# Nanobody designs against an ArsR family regulator

Target, an ArsR family transcriptional regulator from *Serinicoccus hydrothermalis*: MMNRLGRAMADPTRSRILMTLLERPAYPAELARDLDLTRSNVSNHLACLRDCGIVVGEPEGRQTRYEITDAHLARALNALVETTLAVDEDAPCLDPACPVQGCCESAGEMR

Starting nanobody, numbered sequentially rather than by an antibody scheme: QVQLQESGGGLVQAGGSLRLSCAASGSTDSIIDTGWYRQAPGKEREFVAGIDRRGRTDYADSVKGRFTISRDNDTVYLQMNSLKPEDTAVYYCAAYAPVGDDPYAEEEYWGQGTQVTVSS

Backbone model:
Amino acid sequence: MMNRLGRAMADPTRSRILMTLLERPAYPAELARDLDLTRSNVSNHLACLRDCGIVVGEPEGRQTRYEITDAHLARALNALVETTLAVDEDAPCLDPACPVQGCCESAGEMR
Amino acid sequence: QVQLQESGGGLVQAGGSLRLSCAASGSTDSIIDTGWYRQAPGKEREFVAGIDRRGRTDYADSVKGRFTISRDNDTVYLQMNSLKPEDTAVYYCAAYAPVGDDPYAEEEYWGQGTQVTVSS
């Protein structure tokens, strides 16, 4: 459970989509425009989030409106977003063997 | 109405190349985005690459630098280089088109798929 949730949130594009859905429900077309992504890419990430149980799609005619699955999950995710990690942003990661992507890379070298 | 037909799949050795084609027919002027997806046995379908009407492209991290999506009129191509056994899957193309005046209404069209097999 924890590892699957972590992998779902670890993608930068998927995280931006999730952040938008924390603020409001949205359609794939809105997400593609607001985040400057192809519709195909947005659809892939939404399917991933849905299959992980993080979002639910509600059919509305020919469209699907996506939102966070549960209000308690939304509160937990918002609390994570508001959390400040106990790291010095000016200090580089000290472990070159760290397997966590984006953790030990130079500032501004995110994918 | 839009119909999509994939072609170009086949068997190739690791390190090799293939080019997939997605030919669109019918009301193709309405297409705003076309993408490639793949599904390996026992796995979920995953995004590979997408291209919109303006020519902007997106790629899955697993294929960046190896695959190139492009469009020529009503045909979208996926050039696949440096193929790995992990790229073995059925590849599908999908197209999205708006419906009427509703900014959120759209049609989704899919091809039938083409098999790509990469041997070690």
């Amino acid at each position: 459970m924890m590892n699957r949730l972590g992998r779902a949130m670890a993608d930068p594009t998927r995280s931006r989509i999730l952040m938008t859905l924390l603020e409001r429900p949205a359609y794939p077309a809105e997400l593609a425009r607001d985040l400057d992504l192809t519709r195909s890419n947005v659809s892939n990430h939404l399917a991933c989030l849905r299959d992980c149980g993080i979002v639910v799609g509600e059919p509305e005619g020919r469209q699907t409106r996506y939102e966070i699955t549960d209000a308690h999950l939304a509160r937990a995710l918002n609390a994570l977003v508001e959390t400040t990690l106990a790291v010095d942003e000016d200090a580089p990661c000290l472990d070159p063997a760290c397997p966590v992507q984006g953790c030990c890379e130079s500032a501004g070298e995110m994918r | 109405q839009v119909q999509l037909q994939e072609s170009g799949g086949g068997l190739v050795q690791a390190g090799g190349s293939l080019r997939l084609s997605c030919a669109a027919s019918g009301s193709t002027d309405s297409i705003i985005d076309t993408g490639w997806y793949r599904q390996a046995p026992g796995k979920e379908r995953e995004f590979v690459a997408g291209i919109d009407r303006r020519g902007r492209t997106d790629y899955a991290d697993s294929v960046k630098g190896r695959f190139t999506i492009s469009r020529d009129n009503d045909t979208v191509y996926l050039q696949m280089n440096s193929l790995k056994p992990e790229d073995t899957a059925v590849y599908y193309c999908a197209a999205y088109a708006p419906v009427g005046d509703d900014p959120y209404a759209e049609e989704e069209y899919w091809g039938q798929g083409t098999q790509v097999t990469v041997s070690s």

All structures and binding changes here are computed predictions, not laboratory measurements.

## D58H and Y96I

D58H in CDR2 with Y96I in CDR3 leaves predicted binding about the same. Neither this design nor the start is placed reliably on the target, so contacts offer no explanation. The start remains the working design, the best so far and the base for further substitutions.

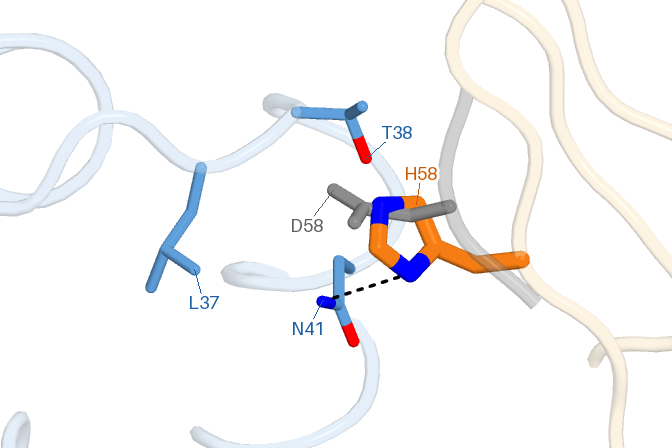
D58H near target Leu37, Thr38 and Asn41, with the old side chain gray, the new one orange and target residues blue. Each close-up shows one of several predicted models, with close polar atoms joined by dashes; the description keeps to bonds found in a majority of the models.

## Y96E, D102T and Y104R

These CDR3 substitutions are together predicted to be damaging. They remove two aromatic rings and rearrange the loop's charges, but the binding mode is still uncertain and the cause unknown.

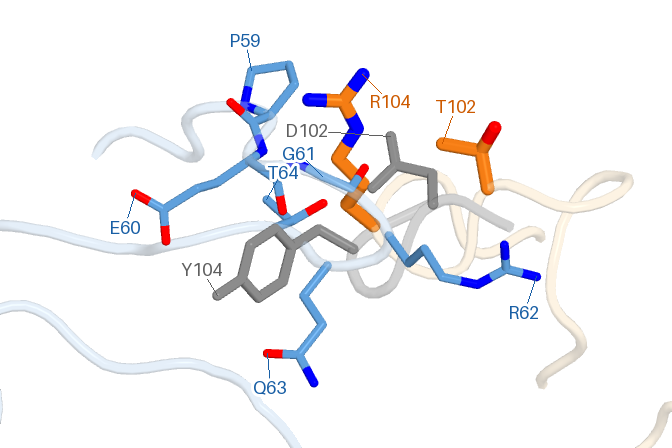
Y104R and D102T beside target residues Pro59 to Thr64, with the old binder overlaid on the new pose.

## T57L

With T57L in CDR2, computed binding goes down. A small polar side chain becomes larger and hydrophobic, though no dependable pose shows why that matters.

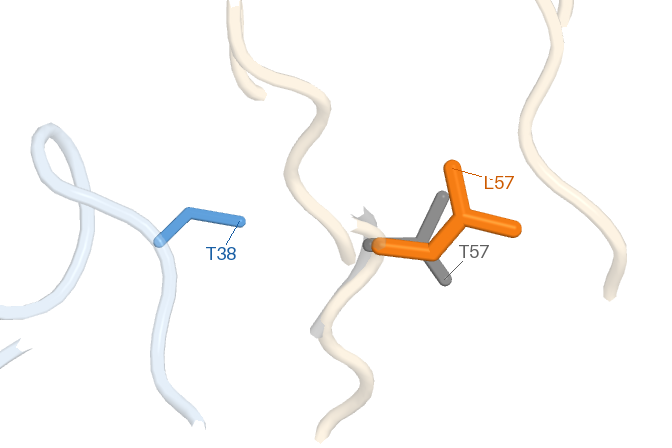
T57L near target Thr38, with the old binder overlaid on the new pose.

## D52N, R56S and Y104T

Combining D52N and R56S in CDR2 with Y104T in CDR3 scores below the working design. Two charges and a ring are lost, and the placement remains too uncertain to separate their effects.

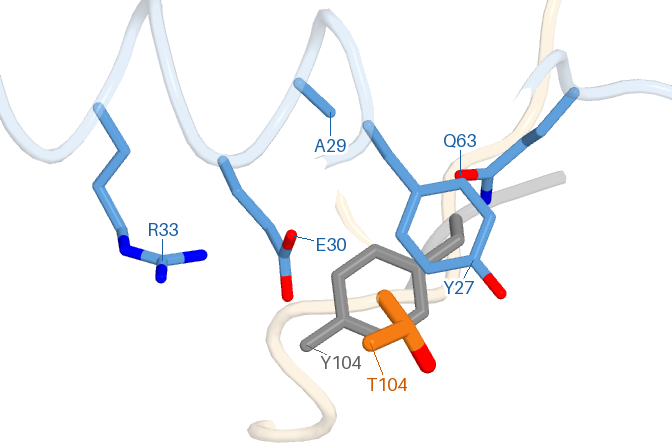
Y104T with target Tyr27, Ala29, Glu30, Arg33 and Gln63.

## D102G, Y104W and A105S

Predicted affinity rises with these three CDR3 substitutions, and a credible pose emerges. Binder Trp104 lies against target Tyr27, Ala29, Glu30, Arg33 and Gln63. Binder Ser105 rests on target Arg62, both new residues form backbone hydrogen bonds with target Gln63, and binder Gly102 just grazes it.

The broad indole plausibly suits this patch, where even the charged side chains offer nonpolar stems, but no substitution is tested alone. All three enter the working design.

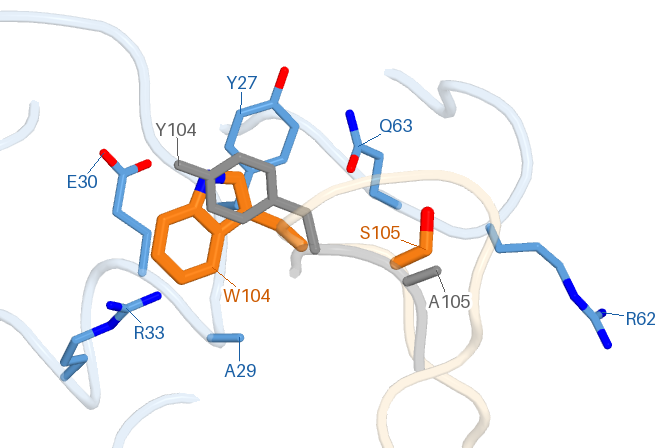
Y104W and A105S with target Tyr27, Ala29, Glu30, Arg33, Arg62 and Gln63.

## R56Y, D58Q and D101W

This design, altered in CDR2 and CDR3, is predicted to bind more weakly. In the working design, binder Arg56 forms a salt bridge with target Asp36, binder Asp58 hydrogen-bonds to target Thr38 and Asn41, and binder Asp101 skims target Arg62. The variant has no reliable pose, leaving the responsible substitution unclear.

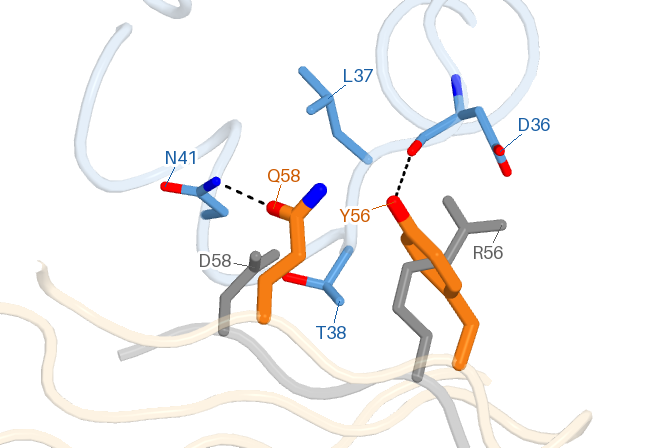
D58Q and R56Y with target Asp36, Leu37, Thr38 and Asn41.

## Y96K and S105R

Computed binding goes down sharply with this CDR3 pair, and the pose becomes uncertain. Before substitution, binder Tyr96 lies against target Arg39 and Ser40 and hydrogen-bonds to Ser43, while binder Ser105 meets target Arg62. Both replacements would bring positive charge toward target arginines, so repulsion may contribute.

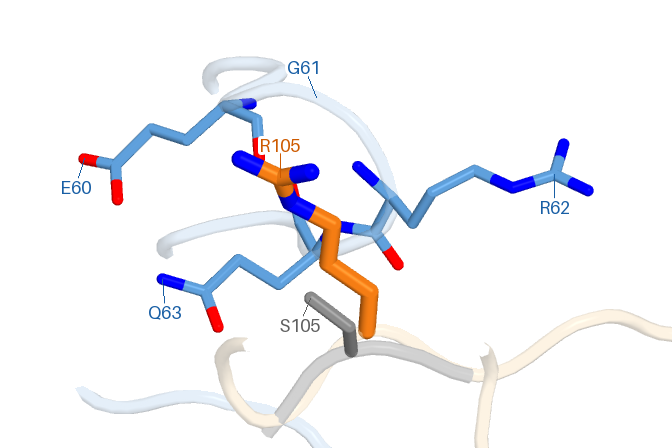
S105R near target Glu60, Gly61, Arg62 and Gln63, overlaid on the earlier pose.

## G50S

G50S in CDR2 is predicted to be tolerated, with little change in binding. Binder Gly50 only brushes target Ser40, whereas the serine hydrogen-bonds to target Thr38, and framework Tyr37 gains a hydrogen bond to target Ser40. The added bonds bring no clear gain, and the working design keeps glycine.

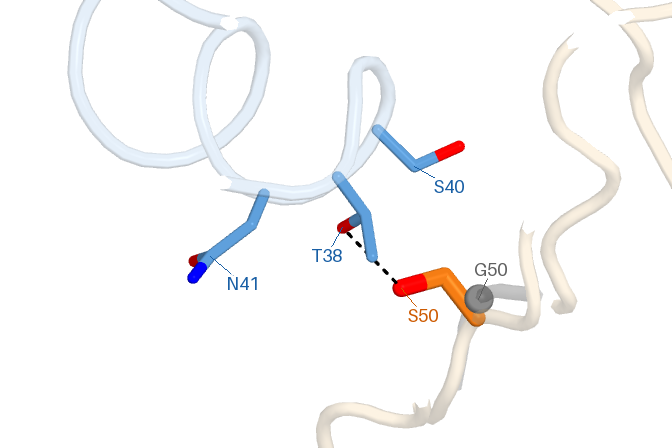
G50S with target Thr38, Ser40 and Asn41.

## D33E

Predicted affinity falls with D33E in CDR1. Binder Asp33 hydrogen-bonds to the backbone of target Arg39 and Ser40 and to the Ser40 side chain, but with glutamate the model cannot settle on a pose. The charge is unchanged, which suggests that the extra methylene carries the carboxylate past its partners.

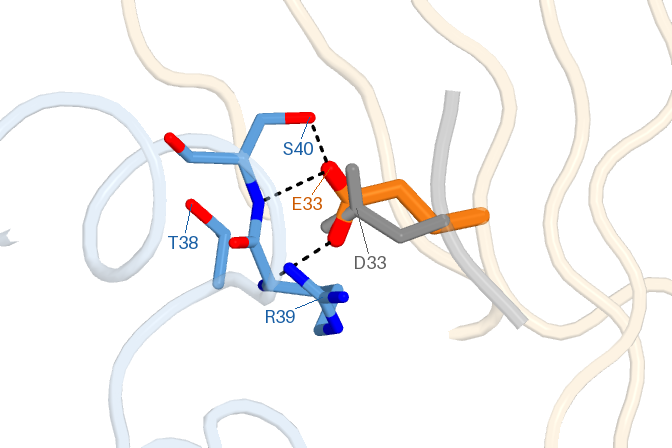
D33E with target Thr38, Arg39 and Ser40.

## G35Y and P103L

G35Y in CDR1 with P103L in CDR3 is predicted to be damaging. Binder Gly35 and Pro103 make only glancing contact with target Ser40 and Gln63, respectively. The variant's placement is unreliable; tyrosine may crowd the interface, or losing proline may loosen the loop.

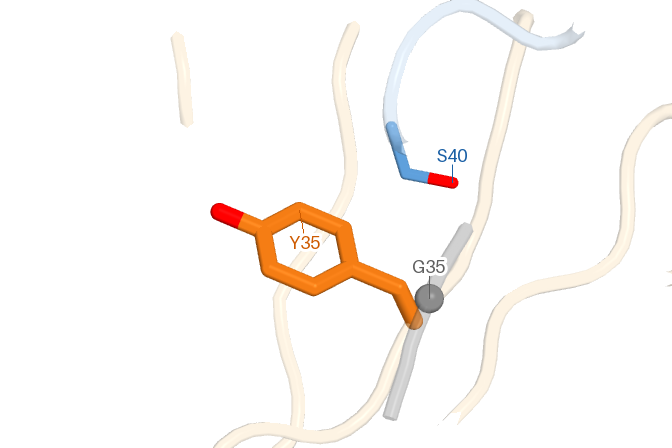
G35Y near target Ser40.

## R54K and E107R

R54K in CDR2 with E107R in CDR3 scores about level with the working design. Binder Arg54's salt bridge to target Asp36 dwindles to a faint lysine contact, and binder Arg56 leaves target Thr38. Binder Glu107's salt bridge to target Arg62 gives way to arginine against arginine.

These salt bridges therefore seem dispensable here, perhaps because water screens them. Neither substitution is kept.

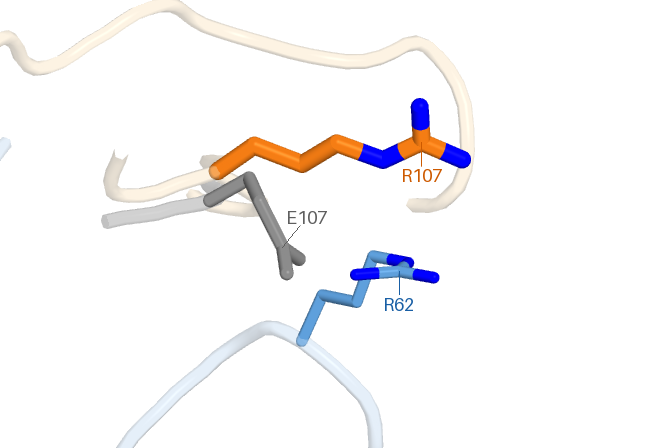
E107R beside target Arg62.

## T34Y, Y96Q and E106L

With T34Y in CDR1 and Y96Q and E106L in CDR3, predicted affinity falls steeply and no dependable pose remains. Binder Thr34 makes little contact with target Ser40, but binder Tyr96 and Glu106 both meet target Arg39, the glutamate through a salt bridge. Leucine cannot pair with that charge, one possible cause among the three changes.

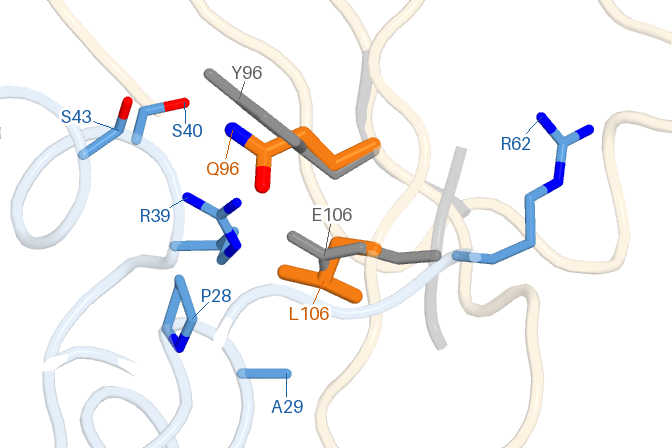
E106L and Y96Q near target Arg39, Ser40, Ser43 and Arg62, overlaid on the earlier pose.

## D52Y and D101Y

This CDR2 and CDR3 pair is predicted to bind much more weakly. Binder Asp52 originally sits against target Thr38, with binder Asp101 at the fringe of target Arg62. Added bulk or lost negative charge could be responsible, but the variant's uncertain pose cannot distinguish them.

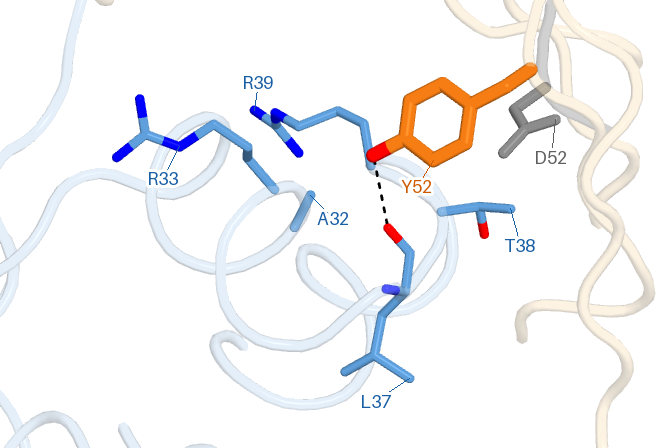
D52Y with target Ala32, Arg33, Leu37, Thr38 and Arg39.

## R54Y, D58F and D101K

These substitutions across CDR2 and CDR3 score far below the working design, and the binder is no longer placed reliably. Tyrosine at binder position 54 cannot form the salt bridge to target Asp36, nor can phenylalanine at 58 make the side-chain hydrogen bonds to target Thr38 and Asn41. Binder Lys101 may also repel target Arg62.

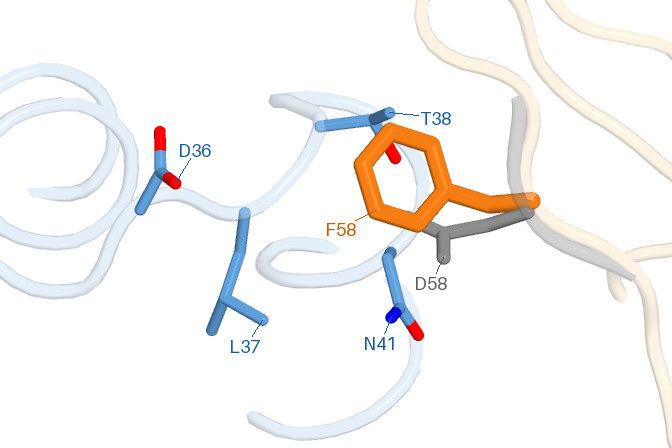
D58F near target Asp36, Leu37, Thr38 and Asn41, overlaid on the earlier pose.

## D33E and S105E

Computed binding goes down when D33E in CDR1 is paired with S105E in CDR3. Binder Glu105 could in principle attract target Arg62, but no trustworthy pose is recovered. D33E is already unfavorable alone, so this says little about position 105.

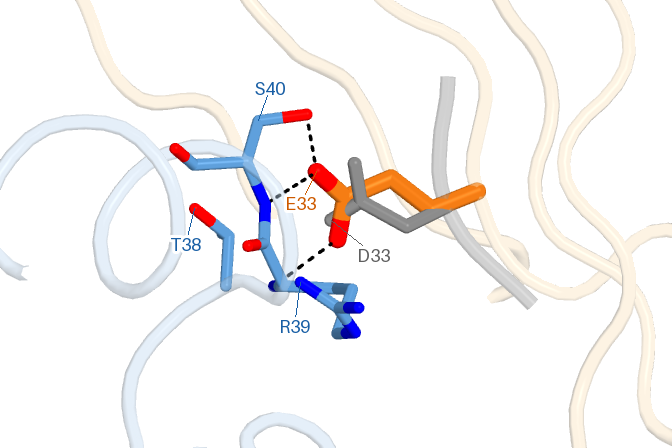
D33E beside target Thr38, Arg39 and Ser40.

## R56N

R56N in CDR2 is predicted to be advantageous. Binder Arg56 has a salt bridge and a hydrogen bond to target Asp36, while asparagine only skims target Asp36, Leu37 and Thr38. Elsewhere, binder Arg54 gains a hydrogen bond to the target Ala32 backbone, and framework Phe47 meets target Asn41. Binder Asp33 gains contact with target Thr38 as binder Asp52 loses it.

The shorter side chain may let its neighbors settle better, outweighing the lost salt bridge. R56N joins the working design.

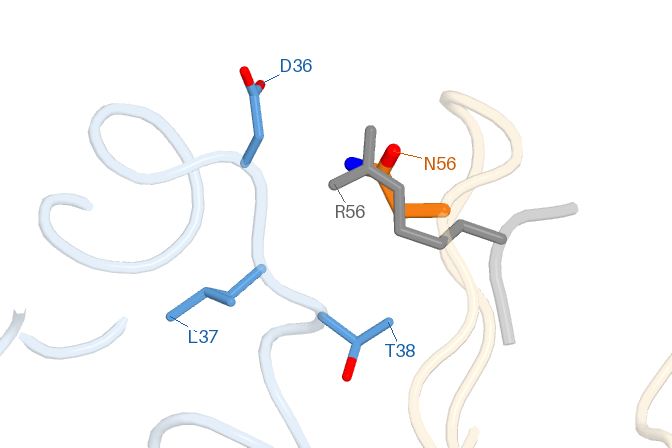
R56N with target Asp36, Leu37 and Thr38.

## D58N and S105Q

D58N in CDR2 with S105Q in CDR3 is predicted to bind more weakly. Binder Asp58 hydrogen-bonds to the side chain and backbone of target Thr38, whereas asparagine bonds to target Ser40 instead. Binder Gln105 lacks serine's backbone hydrogen bond to target Gln63.

Binder Asp52 regains target Thr38, but binder Arg54 loses its bonds to the target Ala32 and Arg33 backbone, and framework Phe47 leaves target Asn41. Either substitution may have shifted the binder.

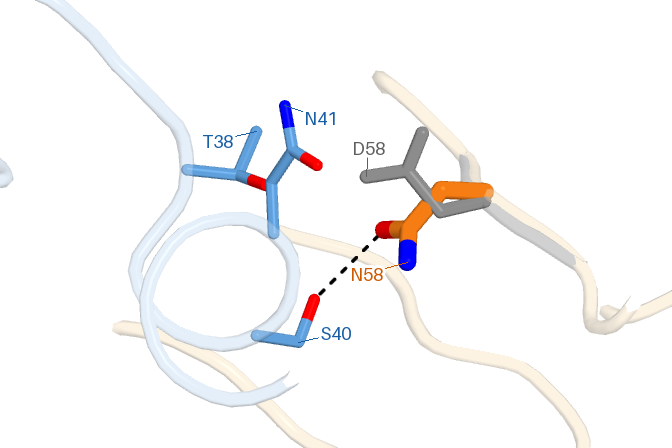
D58N with target Thr38, Ser40 and Asn41, with the old binder overlaid on the new pose.

## D33Q and W104H

D33Q in CDR1 with W104H in CDR3 is predicted to be severely damaging, and the pose becomes unreliable. Glutamine is longer than binder Asp33 and lacks its charge, which probably disrupts the bonds to target Arg39 and Ser40. Histidine offers less surface than binder Trp104 for the patch around target Tyr27. Their separate costs are unknown.

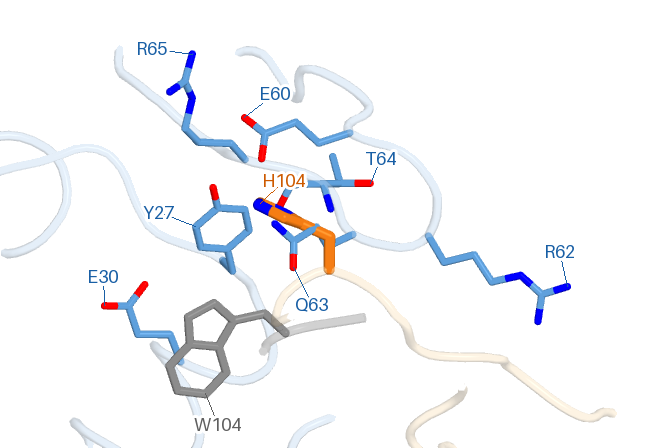
W104H near target Tyr27, Glu30, Arg62 and Gln63, overlaid on the earlier pose.

## Y96H and E106D

Predicted affinity rises greatly with these CDR3 substitutions. Binder His96 still lies against target Arg39 and Ser40, without tyrosine's hydrogen bond to Ser43. Binder Asp106 retains the salt bridge to target Arg39 but not the backbone bond to Arg62. Binder Asp52 and Asn56 settle against target Thr38 and Asp36, respectively, while binder Asp33 leaves Thr38.

Shorter side chains may allow a closer fit around target Arg39, though the contacts do not explain so large a gain. Both substitutions are kept.

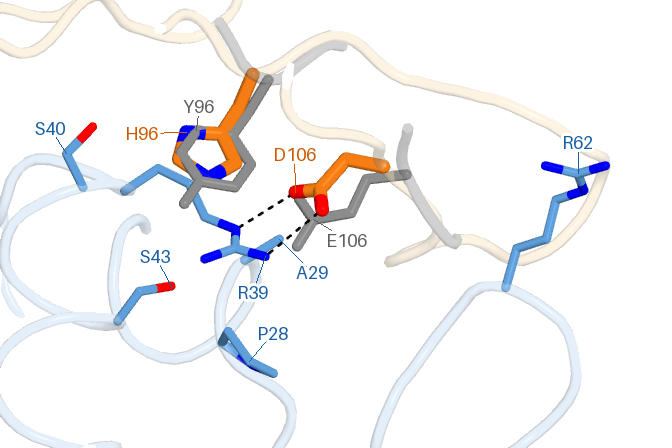
E106D and Y96H with target Pro28, Ala29, Arg39, Ser40, Ser43 and Arg62.

## The final design

The best design overall carries R56N, Y96H, D102G, Y104W, A105S and E106D. It is predicted to bind far more tightly than the start, with moderate confidence in the interface.

Final sequence: QVQLQESGGGLVQAGGSLRLSCAASGSTDSIIDTGWYRQAPGKEREFVAGIDRRGNTDYADSVKGRFTISRDNDTVYLQMNSLKPEDTAVYYCAAHAPVGDGPWSDEEYWGQGTQVTVSS

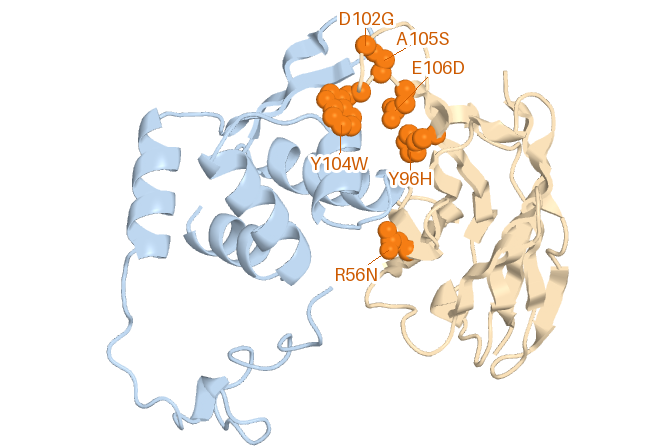
The final complex, with the target pale blue, the binder pale orange and side chains that differ from the start as orange spheres.

## What the target wants from a binder

The predictions favor short polar side chains around target Thr38 to Asn41. Binder Asp33 and Asp58 supply hydrogen bonds, and asparagine suits position 56 better than arginine. Framework Tyr37 and Phe47 support this area. In CDR3, the favored set is His96 and Asp106 at target Arg39, a broad Trp104 on the patch around target Tyr27, and small residues at 102 and 105. These CDR3 preferences all come from combined substitutions.

The predictions argue against lengthening binder Asp33. Less directly, they disfavor bulky rings at binder positions 34, 35, 52 and 101, and positive charge at 96 and 105. Salt bridges from binder Arg54 and Glu107 appear optional, and an extra hydrogen bond alone does not ensure tighter predicted binding.